A minibinder against an Actinomycetes HIT domain protein

The starting design was an 82-residue, three-helix minibinder set against a HIT domain-containing protein from Actinomycetes.

Target sequence: MGEPDGLERLWTPWRMAYVQSGDSSAEPVGCPFCVAPDNDVHGLVVARGDLVYAVLNRFPYNPGHLLICPYRHVADYTDIDVAETAELAAFTQTAMRVIRKVSSPHGFNLGINQGGVAGAGIAGHLHQHIVPRWGGDANFMPVIGRTKTLPQLLTDTRDLLSAAWPA

Starting binder: GSEKLQEFFNKIDKFLKENYPYYIAKGLDEEDIIVTAYAEFVAQNREEFDEIFDSYPPFSLMKLLKYAFEELVEEYEEAENQ

Binder helix 2 lay along target R58–N62 and T149–P151, while helices 1 and 3 met the region around target W11 and M16. All structures and outcomes here were computed, and none was tested experimentally. Each round made swaps in the best binder so far, called the template.

Round 1 tried Y38→W and E71→L. Binder Y38 had hydrogen-bonded to the backbone of target F59 and P60, and E71 had formed salt bridges with target R9 and R15. Predicted binding deteriorated, so the template stayed. The variant could not be placed reliably, but losing the hydroxyl and the acid may have removed useful polar anchors.

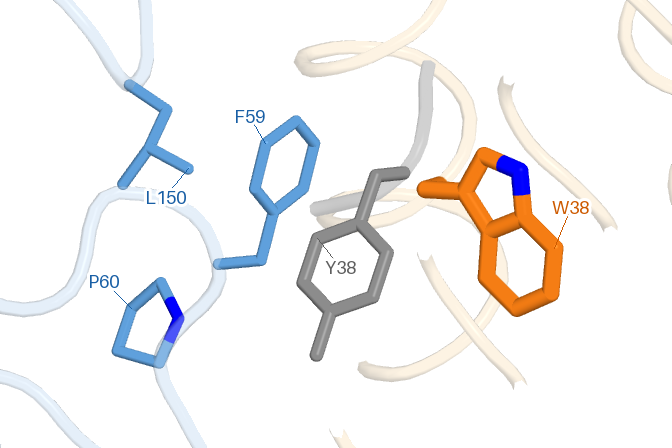
Y38→W overlaid on the earlier pose near target F59, P60 and L150, with the old side chain gray, the new orange and target residues blue. Dashes in these pictures mark polar contacts in a single prediction; the text goes by what most predictions agree on, which may be fewer bonds.

Round 2 tried F9→L and Y67→R. Binder F9 had touched target W11 and M16, and Y67 target V19, Q20 and D23. The modelled association was favored over the template's, and both swaps were kept. The leucine still met M16, the arginine only skimmed the target, and helix 2 gained contact with target V143 and I144. The benefit may have come from this reseating.

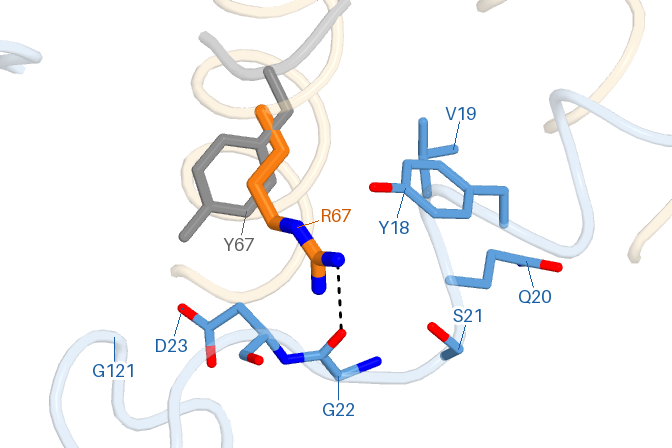
Y67→R beside target Y18–D23 and G121.

Round 3 tried N19→Q and T36→V. Binder N19 had hydrogen-bonded to target R146, and T36 had rested against target T149. The computed effect was a reduction in binding, and neither was kept. Valine still reached T149, but glutamine made no lasting contact, so the lost hydrogen bond was a plausible cause.

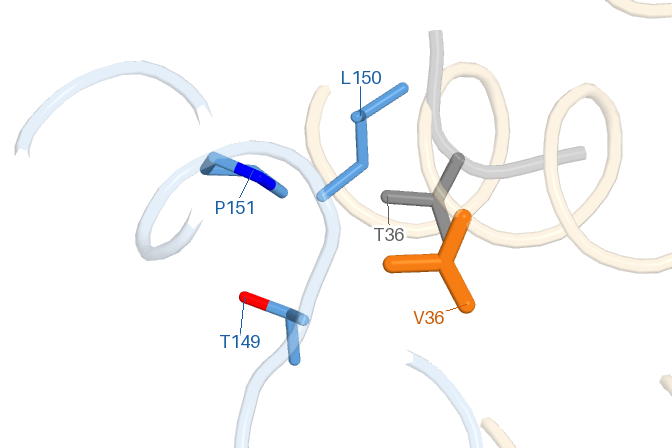
T36→V beside target T149, L150 and P151.

Round 4 tried D13→N and R67→F. Binder D13 had touched target L10, while R67 had grazed the stretch around target V19. Affinity was predicted to hold steady, and the template stayed. Phenylalanine settled against target L10, R15, Y18 and V19, a gain perhaps offset by binder L9 leaving target M16.

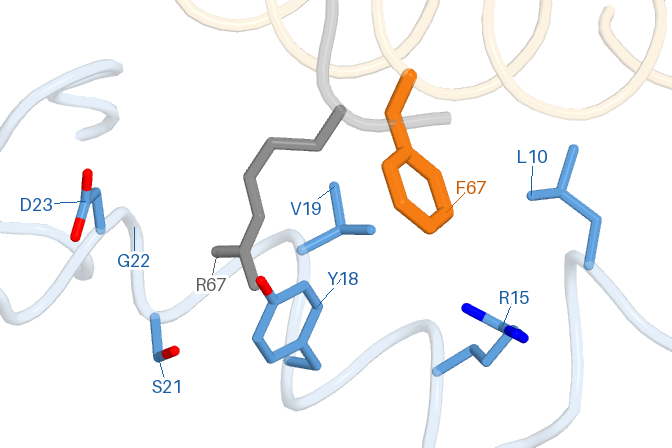
R67→F among target L10, R15, Y18 and V19.

Round 5 tried L64→I in helix 3, where leucine had lain against target V19 and Q20. Predicted binding persisted about unchanged, and the swap was not adopted. Isoleucine met the same residues, suggesting that either branching pattern fitted.

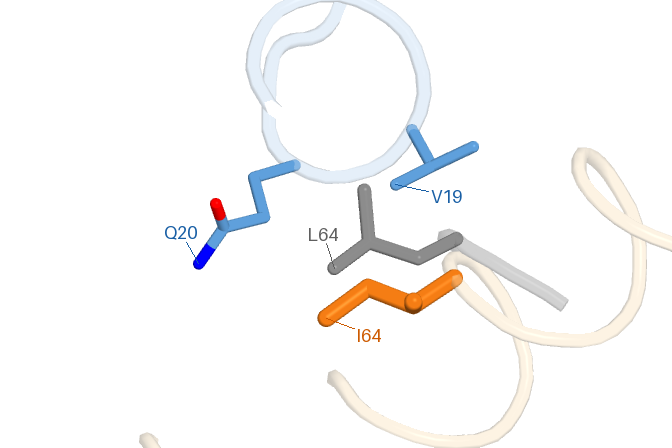
L64→I beside target V19 and Q20.

Round 6 tried S60→A at the start of helix 3, where serine had brushed target G119. The modelled association was disfavored, so serine stayed. Alanine made no stable contact, and helix 2 lost some packing. Serine often caps the start of a helix, which could have mattered, though its light target contact explained little.

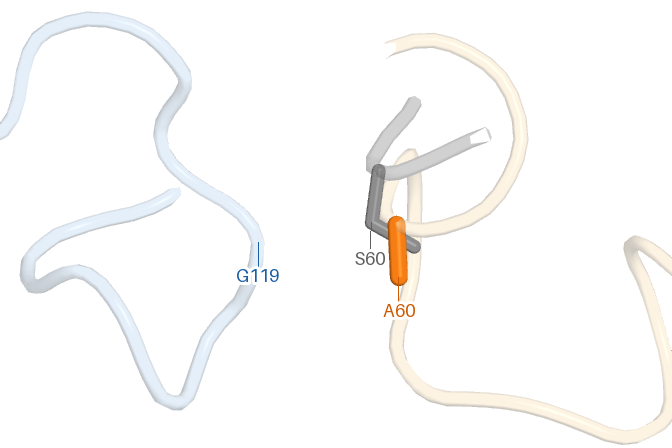
S60→A near target G119.

Round 7 tried A39→G and F53→M in helix 2. Binder A39 had pressed against target V143 and L150, and F53 against target Y61. The computed effect on binding was an improvement, and this became the template. Methionine kept the Y61 contact, while glycine hardly reached the target. Binder Y38 now met L150 and binder F59 met Y61, suggesting that less bulk let neighbors settle closer. Neither swap was tested alone.

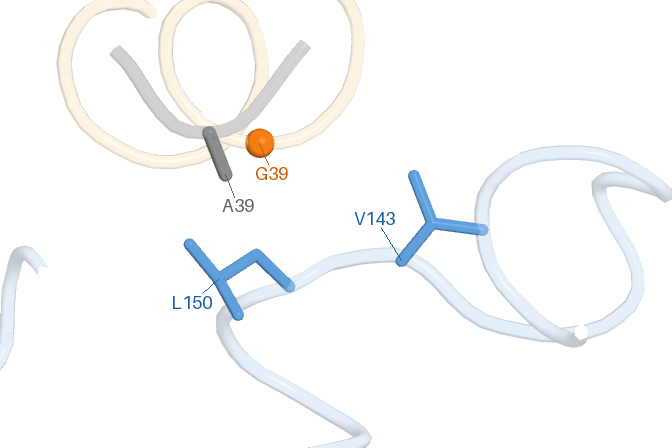
A39→G beside target V143 and L150.

Round 8 tried Y38→V and A43→D. Binder Y38 had contacted target F59, P60 and L150, and A43 target F140 and I144. Affinity was predicted to fall sharply, and both were dropped. Aspartate gained hydrogen bonds to the backbone of target F140 and M141, but valine reached only target F59. As in round 1, losing tyrosine's hydrogen bonding may have been costly.

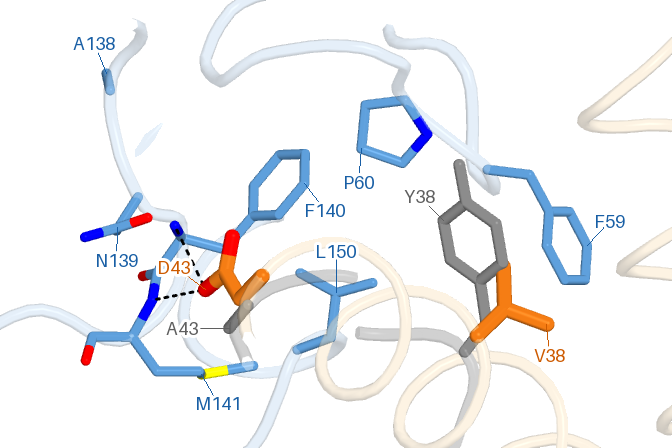
Y38→V and A43→D near target F59, P60, A138–M141 and L150.

Round 9 tried K63→T and R67→V. Binder K63 had hydrogen-bonded to the backbone of target Q20 and touched target G22 and G121, while R67 had leaned on target V19. Predicted binding deteriorated greatly, so the template stayed. The binder took a different pose, with threonine grazing target P63 and valine lacking a steady partner. These short, β-branched residues may have lacked reach or unsettled helix 3.

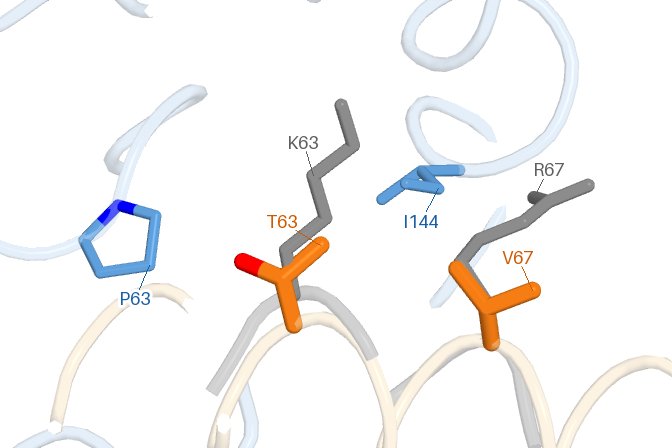
K63→T and R67→V near target P63 and I144, with the old binder overlaid on the new pose.

Round 10 tried K63→E, replacing the same lysine beside target Q20, G22 and G121. The modelled association was favored, and the swap joined the template. Glutamate kept only G121, but binder L9 gained a backbone hydrogen bond to target W11, and binder R46 a hydrogen bond to target Y61. Lysine's bond thus seemed dispensable, though the local contacts did not explain the gain.

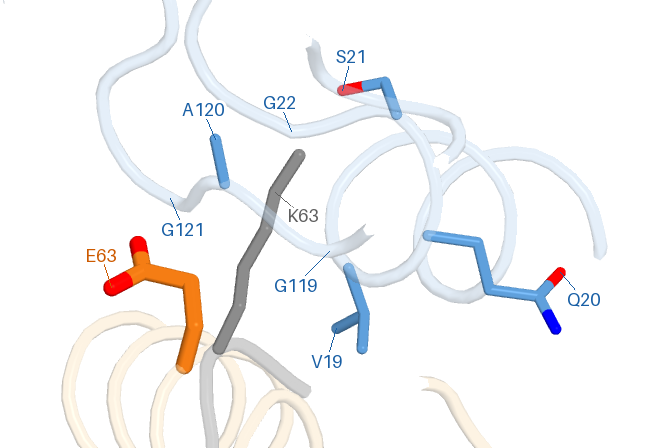
K63→E near target V19–G22 and G119–G121.

Round 11 tried G39→I, where glycine had lightly touched target M141, I144 and L150. The computed effect was a large reduction in binding, so glycine stayed. Isoleucine met target P60 and L150, but binder V35 and T36 lost their hold on target T149–P151. The added bulk probably propped helix 2 away from that surface.

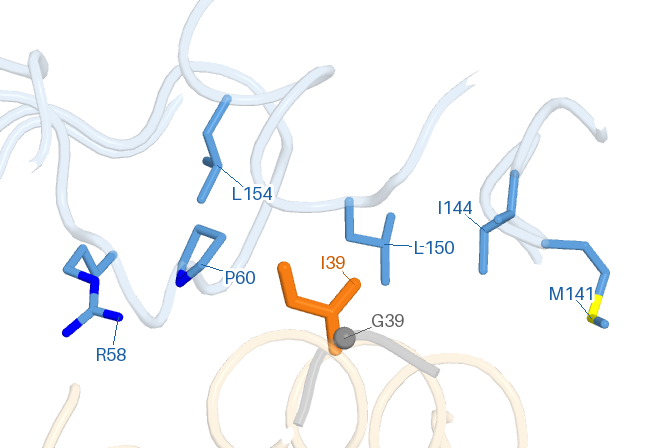
G39→I among target P60, M141, I144 and L150.

Round 12 tried R46→G and P58→Q. Binder R46 had hydrogen-bonded to target Y61 and N62, and the backbone of binder loop residue P58 to target N113. Affinity was predicted to fall steeply, and both were discarded. Those bonds vanished, the pose shifted, and helix 1 lost contacts with target W11 and M16. Arginine's anchoring, proline's rigidity or both may have been needed.

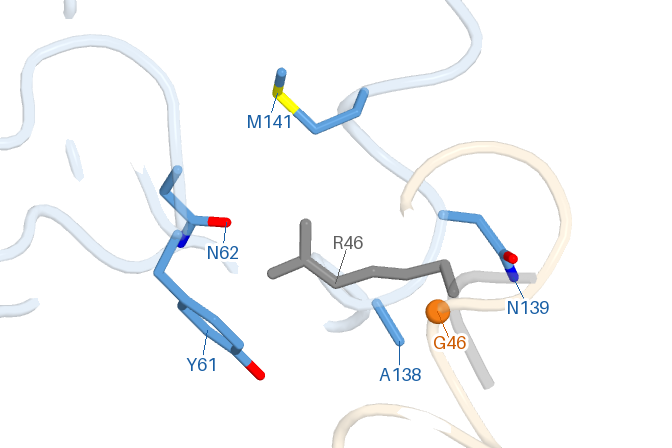
R46→G near target Y61, N62 and A138.

Round 13 tried K17→Y and L72→I. Binder K17 had lacked a steady partner, and L72 had rested on target W11. Predicted binding remained much the same, and the template stayed. Tyrosine found no partner either, while isoleucine kept W11 and added target R15. That arginine traded a salt bridge with binder E71 for one with binder D13, so gains and losses may have cancelled.

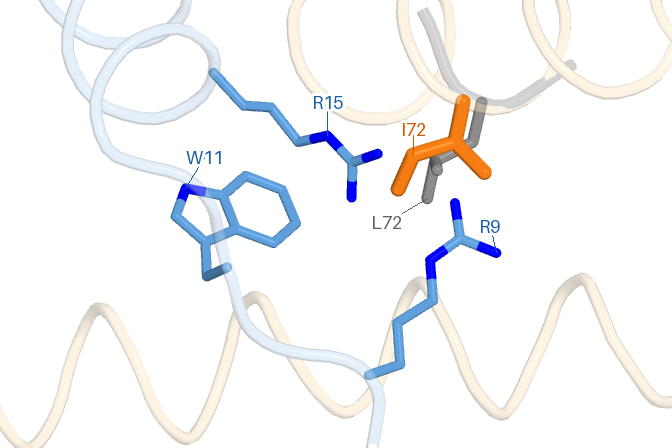
L72→I beside target R9, W11 and R15.

Round 14 tried R46→L and E75→F. Binder R46 had held target Y61 and N62, and E75 had paired with target R15. The modelled association was strongly disfavored, and neither was kept. In a shifted pose, leucine lay against target M141 and P142, and phenylalanine had no lasting contact. Hydrophobic packing apparently could not replace the polar links.

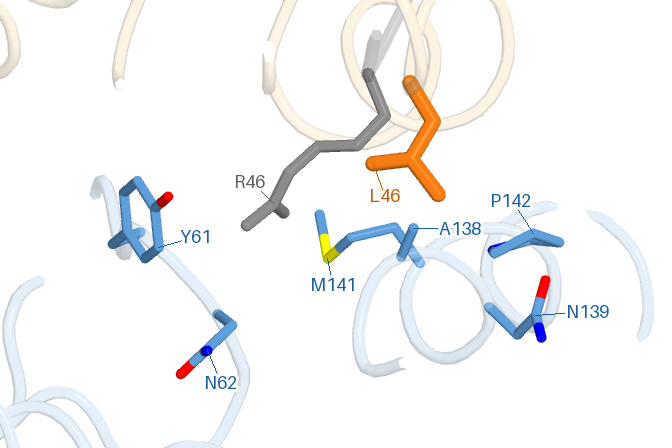
R46→L near target Y61, N62, M141 and P142.

Round 15 tried E40→K and K66→L. Binder E40 had skimmed target I144 and G145, and K66 had lain against target F59. The computed effect was a severe reduction in binding, so the template stayed. The new residues made similar contacts, although binder L64 left target Q20 and binder L72 left target W11. These changes did not readily explain so large a drop.

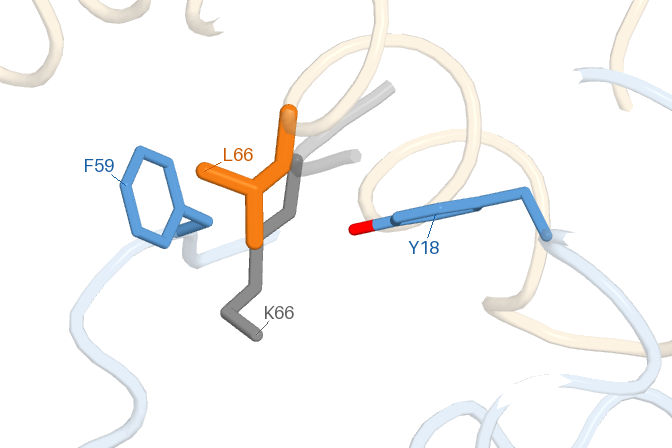
K66→L beside target Y18 and F59.

Round 16 tried E31→S and E40→Q. Binder E31 had formed a salt bridge with target R58, and E40 had only brushed the target. Affinity was predicted to hold steady, and the template stayed. Glutamine made no steady contact, while serine hydrogen-bonded to R58, perhaps standing in for the salt bridge.

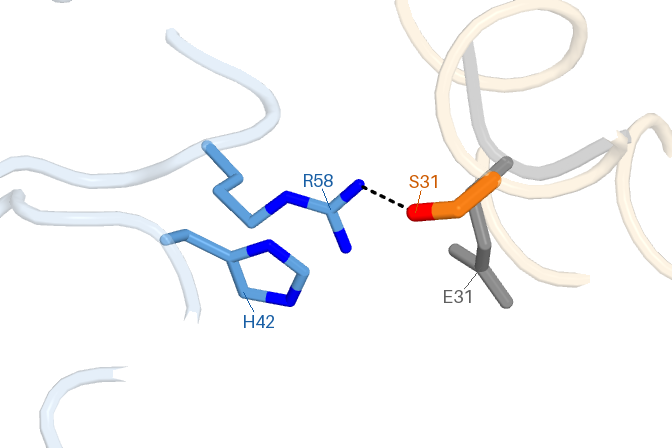
E31→S beside target H42 and R58.

The best design was the template from round 10, carrying F9→L, A39→G, F53→M, K63→E and Y67→R. It was predicted to bind far better than the start, with a confidently modelled interface.

Final binder: GSEKLQEFLNKIDKFLKENYPYYIAKGLDEEDIIVTAYGEFVAQNREEFDEIMDSYPPFSLMELLKRAFEELVEEYEEAENQ

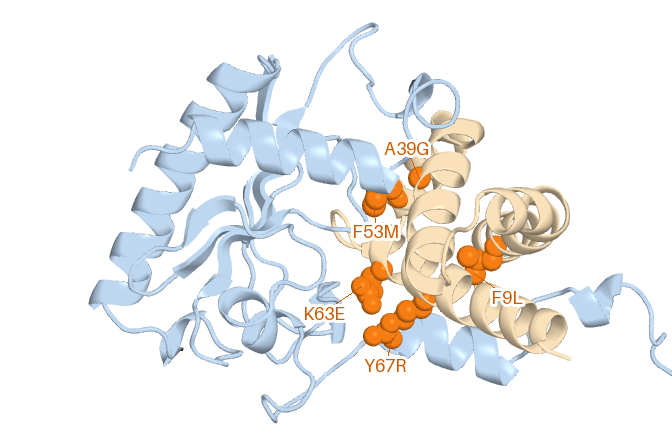
The final complex, with the target pale blue, the binder pale orange and side chains that differ from the start as orange spheres.

Overall, the predictions favored a binder anchored on the target's F59–N62 loop. Tyrosine at binder position 38 and arginine at 46 supplied hydrogen bonds, and every variant replacing either fared worse, though always alongside another swap. Binder F49, M53, F59 and M62 gave target Y61 a hydrophobic surround. Binder position 39 did best with minimal bulk, leaving V35 and T36 against target T149–P151. Helix 3 favored serine over alanine at 60 and glutamate over lysine at 63, with a large residue at 67. Hydrophobic binder L9 and L72 covered target W11, and acidic binder E71 and E75 met target R15. The predictions argued against bulk at 39, short branched residues at both 63 and 67, combining E40→K with K66→L, and trading polar anchors for hydrophobic side chains.